# Side-chain substitutions in a nanobody designed against ribosomal protein S8

The target was ribosomal protein S8, a component of the small ribosomal subunit, from Candidatus Nanohaloarchaea. The binding site lay mainly on two loops and their adjoining strands, with a helix at one edge.

Target sequence, which may represent one domain of the protein: MTNDTTASALNAIDNALKAGKQEAHLSPTSTTVRDTLLKLQEHTYIKVFEEVEDGRGDQFRVHLEDASINRIKPVKPNFFVGSDEYQKWEKRHLPARGFGDLIVTTPQGIMTHEEAREQNLGGRLLGYVY

Starting binder, a nanobody (VHH): EVQLVESGGGLVQAGGSLRLSCAASGFTFSKNILYWYRQAPGKEREWVAAIGTSGGTKYADSVKGRFTISRDNSKNTVYLQMNSLKPEDTAVYYCNVFVRTSGGELVPYWGQGTQVTVSS

Predicted complex (target, then binder):
Amino acid sequence: MTNDTTASALNAIDNALKAGKQEAHLSPTSTTVRDTLLKLQEHTYIKVFEEVEDGRGDQFRVHLEDASINRIKPVKPNFFVGSDEYQKWEKRHLPARGFGDLIVTTPQGIMTHEEAREQNLGGRLLGYVY
Amino acid sequence: EVQLVESGGGLVQAGGSLRLSCAASGFTFSKNILYWYRQAPGKEREWVAAIGTSGGTKYADSVKGRFTISRDNSKNTVYLQMNSLKPEDTAVYYCNVFVRTSGGELVPYWGQGTQVTVSS
Repeated sequence: MTNDTTASALNAIDNALKAGKQEAHLSPTSTTVRDTLLKLQEHTYIKVFEEVEDGRGDQFRVHLEDASINRIKPVKPNFFVGSDEYQKWEKRHLPARGFGDLIVTTPQGIMTHEEAREQNLGGRLLGYVY
Repeated sequence: EVQLVESGGGLVQAGGSLRLSCAASGFTFSKNILYWYRQAPGKEREWVAAIGTSGGTKYADSVKGRFTISRDNSKNTVYLQMNSLKPEDTAVYYCNVFVRTSGGELVPYWGQGTQVTVSS
């Protein structure tokens, strides 16, 4: 079984928030984790993160003090979700209409379920945030 | 016990303003994100606004530029200033918080709601 770097990253953020920490440290880096962090930043769940070179595979440092996240969790297994199937997953994981986002990897990149729905794209469910 | 009590709702003409308040108790107010939601008759409850612990705000597209969320940590109160009200803003407005228990569980709490009615 491959090491799921993205699931580990989402859990690390959630655990740091649960512990009241000012930062989450995510290693190793990957393109998927970076793109996920960029999407979180775009949707104002986080304000800033840094990629820090350490000579071993680097890490992301995510600043949590200004974050607007209650929970962020991976969904395993990474189910494929058709472009017309997002509502059931939204209701399963998100607490209310319009609140929170599913994180989906699609052929066009990492996006939220609403972005994917607007582009008529299915994808694999990575996790959720709210 | 966590309690959230909304007030300030009422009947107002289109184009008017209202300020909602939500008095909170039973948790560390300053360390929690506060939310406003609304539910129109026959519709699902929908998110309206959020305010973070450092004062950062986020709004649903339908209310951007018209509504302002704020908080006063000394009074354990979150506010929603609603300007340029439209009939489609008619709903019961709820404040909400997620509070983490000693066991790490994240539990949502909701107030009873306050009715806002915007007449045309």

Residues were numbered sequentially along each chain, without an antibody numbering scheme. All structures and outcomes were computed predictions, and none was confirmed by experiment.

In the starting model, the binder's CDR1 and CDR2 loops faced the target stretch from Asp66 to Asn70, while CDR3 reached Lys18, Asn70, Arg71 and their neighbours. Framework residues Tyr37 and Trp47 lay against the target loop spanning Ala96 to Phe99. Each mutant was compared with the template, the best design up to that point. All substitutions were in the binder.

## Mutant 1: I33V/L106V

Ile33 in CDR1 packed against the target's Ser68 and Ile69, and Leu106 in CDR3 against its Asn70 and Arg71. Both were shortened to valine.

The mutant came out behind in the prediction and was discarded. It could not be placed reliably on the target, so its contacts were unknown. Valine has one carbon fewer than either original residue and may have left gaps, but the paired change did not show which position mattered.

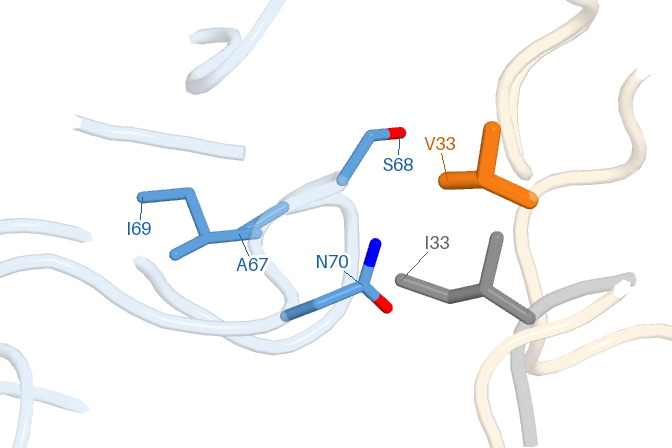
I33V near the target's Ser68, Ile69 and Asn70, with the old side chain in gray, the new one in orange and target residues in blue. Throughout, dashed lines are the polar contacts of just the one model drawn; some don't hold up in repeat predictions, and the text doesn't count them.

## Mutant 2: Y35R/F98L

Tyr35 in CDR1 hydrogen-bonded to the target's Asn70 and rested on its Phe99. Phe98 in CDR3 touched the target's Asn70, Pro95, Phe99 and Tyr130. They became arginine and leucine, respectively.

The modelled interaction got weaker, and the template was retained. No dependable binding geometry emerged. Removing two rings and putting a charge beside a largely nonpolar patch could have spoiled the packing, although neither substitution could be blamed individually.

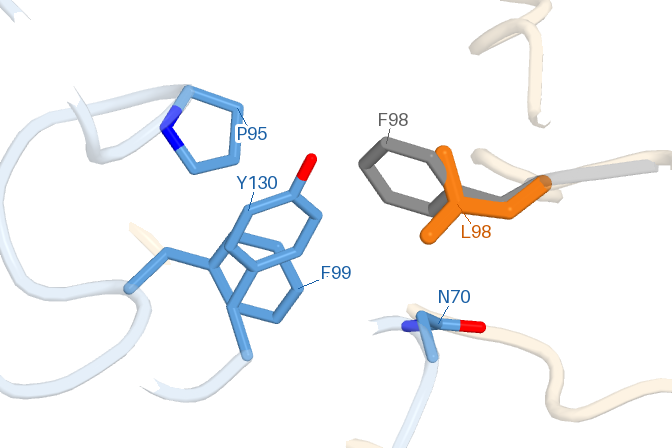
F98L with the target's Asn70, Pro95, Phe99 and Tyr130, the mutant overlaid on the template's pose.

## Mutant 3: T53K

Thr53 in CDR2, which only grazed the target's Glu65, was replaced by lysine.

This mutant came out ahead in the prediction and became the template. Lys53 formed hydrogen bonds to the backbone of the target's Leu64 and Ala67. Its long, flexible side chain probably reached carbonyl oxygens that threonine could not. No salt bridge appeared, despite the acidic residues nearby.

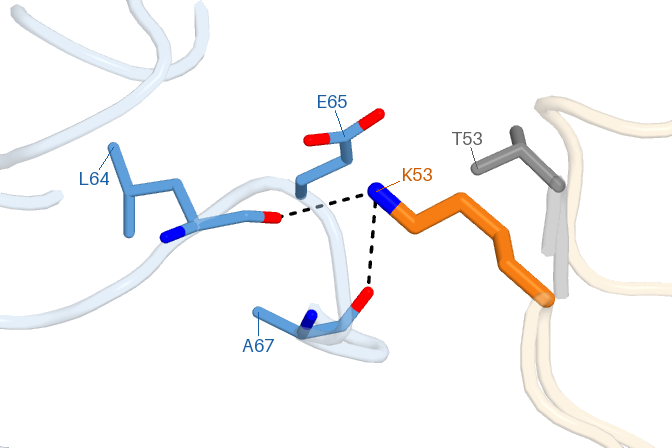
T53K beside the target's Leu64, Glu65 and Ala67.

## Mutant 4: G52F/F98W

Gly52 in CDR2 made marginal contact with the target's Ser68, while Phe98 sat against the target's Asn70, Pro95 and Phe99. The substitutions added a phenyl ring at the first position and a larger, two-ring side chain at the second.

The pair fell behind in the prediction and was not kept. The mutant's placement was too uncertain to assign contacts. Crowding was plausible, but it could have arisen at either position.

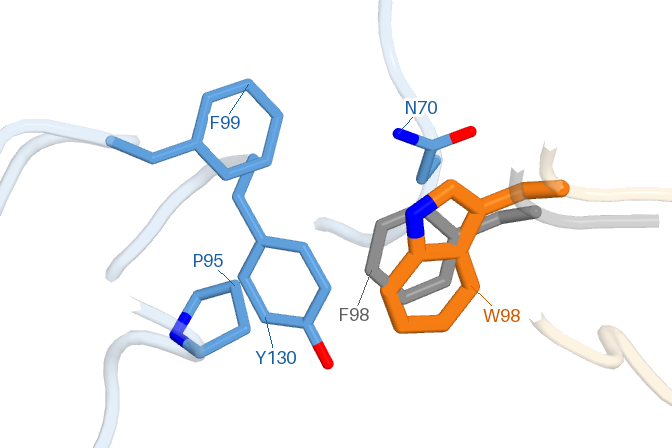
F98W among the target's Asn70, Pro95, Phe99 and Tyr130.

## Mutant 5: F98Y

Phe98, still against the target's Asn70, Pro95 and Phe99, was changed to tyrosine, which adds a hydroxyl to the ring.

The modelled interaction was essentially unchanged, and phenylalanine stayed. Tyr98 packed against the target's Asn70 and Tyr130. The site apparently accepted a ring of similar size, while the hydroxyl found no hydrogen-bond partner on the target.

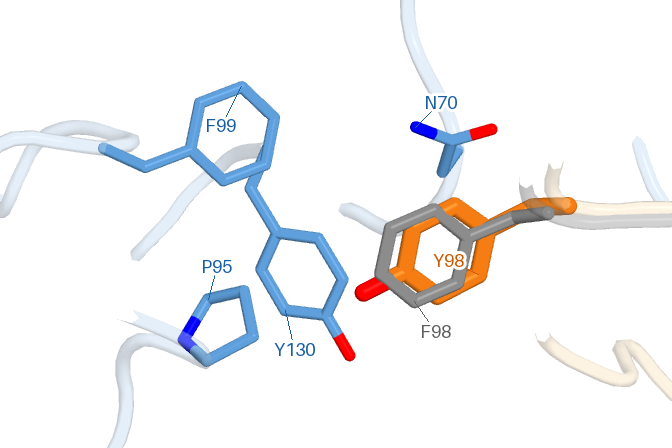
F98Y with the target's Asn70, Pro95, Phe99 and Tyr130.

## Mutant 6: L106D

In the current template, Leu106 leaned on the target's Asn70. Aspartate replaced it with a shorter, negatively charged side chain.

The modelled interaction became much weaker, so the substitution was dropped. The mutant had no well-defined position on the target. A carboxylate is costly to remove from water, and the target's nearby Arg71 apparently did not compensate for losing leucine's nonpolar surface.

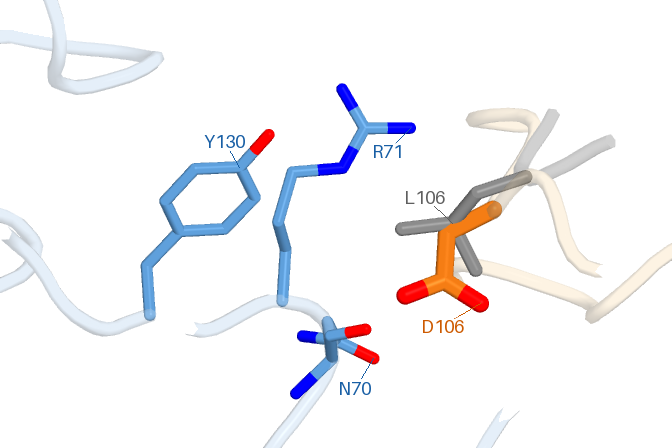
L106D near the target's Asn70, Arg71 and Tyr130, with the mutant superimposed on the template's pose.

## Mutant 7: Y35M

Tyr35, with its hydrogen bond to the target's Asn70 and its packing against Phe99, was changed to methionine.

The modelled interaction got stronger, and Y35M joined T53K in the template. Met35 kept the contact with Phe99 but gave up the hydrogen bond. A salt bridge between the binder's Lys58 and the target's Asp101 also disappeared. These losses did not explain the gain, though a flexible, nonpolar side chain may have fitted the target's ring more comfortably.

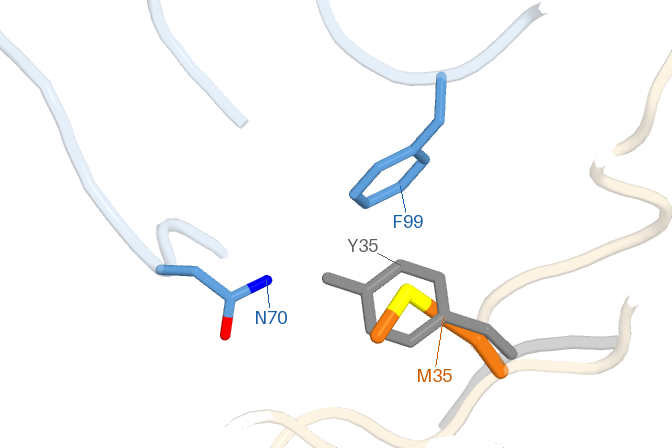
Y35M between the target's Asn70 and Phe99.

## Mutant 8: G104H

Gly104 in CDR3 lay at the fringe of the interface, just brushing the target's Lys18. It was replaced by histidine.

The mutant came out level in the prediction, and glycine was retained. His104 likewise only brushed Lys18, suggesting that the added ring contributed little to the interface.

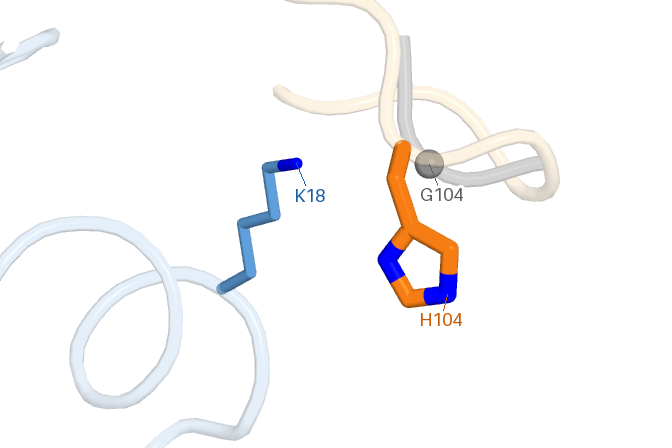
G104H next to the target's Lys18.

## Mutant 9: L106R

Leu106, now packed against both Asn70 and Arg71 of the target, was changed to the long, positively charged arginine.

The mutant finished far behind in the prediction and was set aside. Arg106 packed only against Asn70. The binder's Arg100 traded its hydrogen bond to the backbone of the target's Asn70 for one to that of Leu17, and the binder's Lys53 lost its bond to the target's Leu64. A charged group probably suited this spot poorly, and repulsion from Arg71 may have added to the cost.

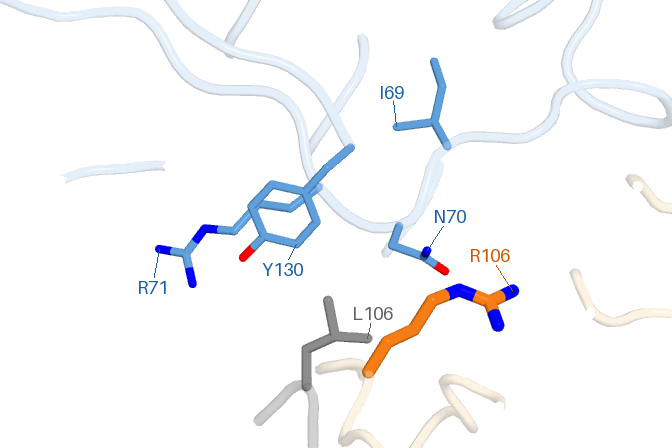
L106R with the target's Ile69, Asn70, Arg71 and Tyr130.

## Mutant 10: F98G

Phe98 contacted the target's Asn70, Pro95 and Tyr130 in this template. Glycine removed its side chain entirely.

The modelled interaction weakened sharply, and the template stood. No trustworthy arrangement of the complex was found. Since tyrosine had been tolerated, the likely cause was loss of a ring that filled the space among these residues, perhaps compounded by a more flexible backbone.

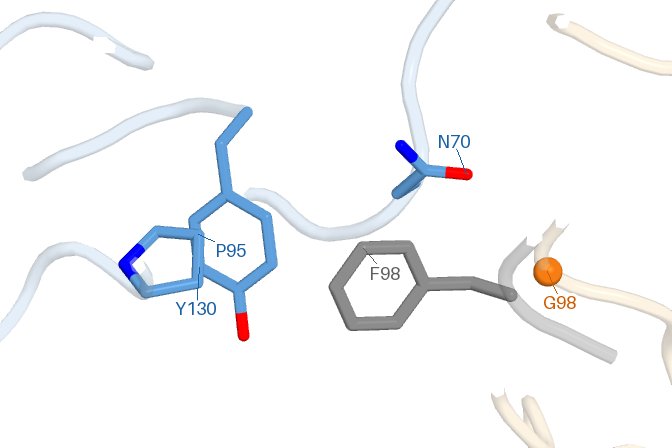
F98G near the target's Asn70, Pro95 and Tyr130.

## Mutant 11: G52H

Gly52, in slight contact with the target's Ser68, was changed to histidine, with Lys53 still beside it.

In the prediction, this mutant came out far behind, and it was not carried forward. Yet His52 packed against the target's Asp66, Ala67 and Ser68 and hydrogen-bonded to all three, the first two through their backbone. The binder's Lys53 switched its hydrogen bond from the target's Leu64 to Glu65, and the binder's Ser54 lost its packing against Asp66. The new contacts did not account for the result, although the shifts suggested that histidine had disturbed its neighbours.

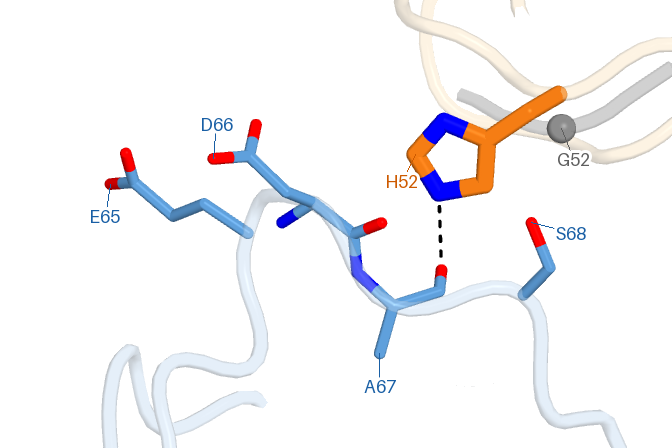
G52H alongside the target's Glu65, Asp66, Ala67 and Ser68.

## Mutant 12: G52Y/K53T

Gly52, at the edge of the target's Ser68, became tyrosine. At the same time Lys53, hydrogen-bonded to the backbone of the target's Leu64, reverted to threonine.

The combination came out ahead in the prediction and became the template, with Met35 retained. Tyr52 packed against the target's Tyr45 and Ser68. Thr53 also lay against Ser68 and hydrogen-bonded to it, including through the backbone.

Elsewhere, the binder's Ile33 and Ala50 gained contact with the target's Phe99. Ile33 left the target's Ile69, Ser54 left its Asp66, and Trp47 lost a backbone hydrogen bond to its Arg97. Threonine had made little contact when it followed glycine, so the pair probably reseated CDR2 together. Neither substitution was tested alone in this template.

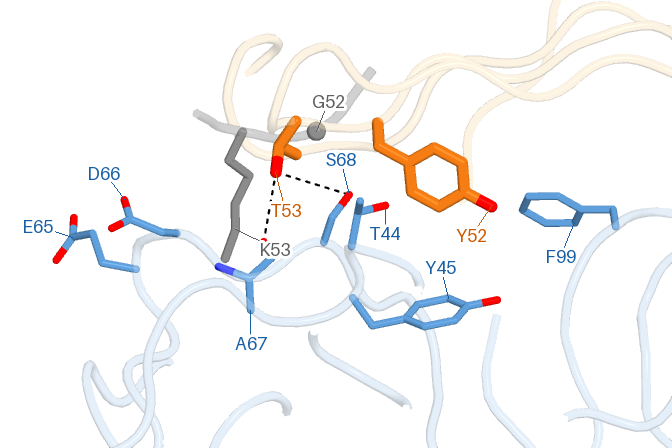
G52Y/K53T with target residues including Tyr45, Asp66, Ser68 and Phe99.

## Mutant 13: G104L

Gly104, still scarcely touching the target's Lys18, was replaced by leucine.

The modelled interaction got much weaker, and glycine stayed. Leu104 made no more contact than glycine had. The binder's Leu106 gained the target's Tyr130, but Ala50 lost Phe99, Phe98 lost Asn70, and Thr53 lost its backbone bond to Ser68. Because histidine had been tolerated in an earlier template, bulk alone was an unlikely cause. Leucine may have altered the loop's shape, but its own contacts offered no explanation.

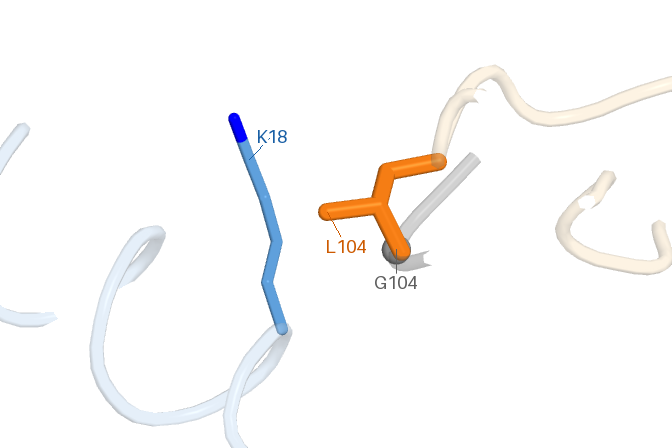
G104L beside the target's Lys18.

## Mutant 14: L106Q

Leu106, against the target's Asn70 and Arg71, was changed to glutamine, which is polar but uncharged.

This mutant trailed far behind in the prediction and was rejected. Gln106 packed against Asn70 and hydrogen-bonded to its backbone, but lost Arg71. The binder's Ser54 regained the target's Asp66, and Lys58 bonded to the backbone of the target's His43. However, Thr53 lost its hydrogen bonds to Ser68, and Ile33 lost Phe99. Together with the aspartate and arginine results, this suggested that position 106 needed nonpolar packing, which a hydrogen bond could not replace.

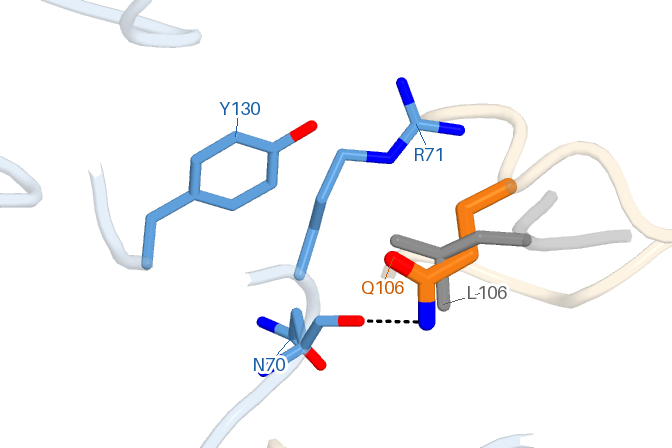
L106Q near the target's Asn70, Arg71 and Tyr130.

## Mutant 15: R100S

Arg100 in CDR3 lay along the target's Lys18 and hydrogen-bonded to the backbone of its Asn70. It was shortened to serine.

The modelled interaction became far weaker, and arginine was kept. Ser100 made no consistent contact, and the nanobody shifted on the target. Its Ile33, Tyr52 and Ser54 picked up the target's Asn70, Ile69 and Asp66, respectively, while the Ile33 contact with Phe99 and the Thr53 bonds to Ser68 were lost. Arginine's reach had probably anchored the whole orientation.

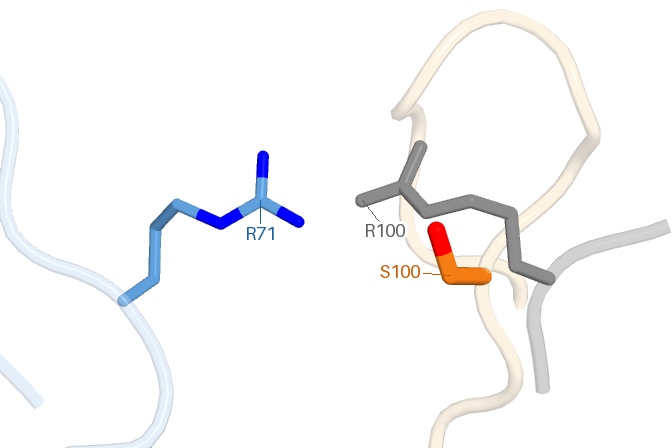
R100S with the target's Arg71, the template laid onto the mutant's pose.

## The final design

Mutant 12 was the best design overall. It came out far ahead of the start in the prediction, with a confidently modelled interface. Because position 53 had reverted, its only net substitutions were Y35M/G52Y.

Final sequence: EVQLVESGGGLVQAGGSLRLSCAASGFTFSKNILMWYRQAPGKEREWVAAIYTSGGTKYADSVKGRFTISRDNSKNTVYLQMNSLKPEDTAVYYCNVFVRTSGGELVPYWGQGTQVTVSS

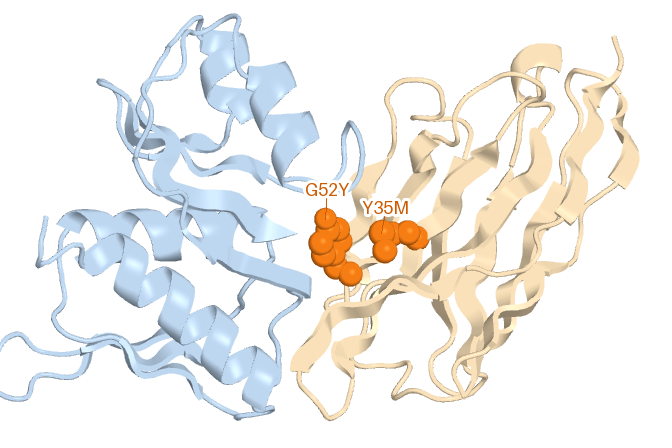
The final complex, with the target in pale blue, the binder in pale orange and side chains that differ from the start as orange spheres.

## What the predictions favored

The predictions favored nonpolar packing around the target's Phe99, supplied by the binder's Ile33, Met35, Trp47 and Ala50, with Tyr37 on the neighbouring Ala96. In CDR2, they favored Tyr52 against the target's Tyr45, paired with Thr53 hydrogen-bonding to Ser68.

CDR3 held the region around the target's Asn70 through three positions. Position 98 called for a ring, either phenylalanine or tyrosine. Position 100 favored arginine, long enough to span Lys18 and the Asn70 backbone, and position 106 favored leucine against Asn70 and Arg71.

The changes to avoid, according to the predictions, were glycine at 98, serine at 100, polar or charged residues at 106, leucine at 104, and histidine at 52 beside Lys53. Extra hydrogen bonds were no guarantee of a stronger modelled interaction, especially when they displaced existing contacts.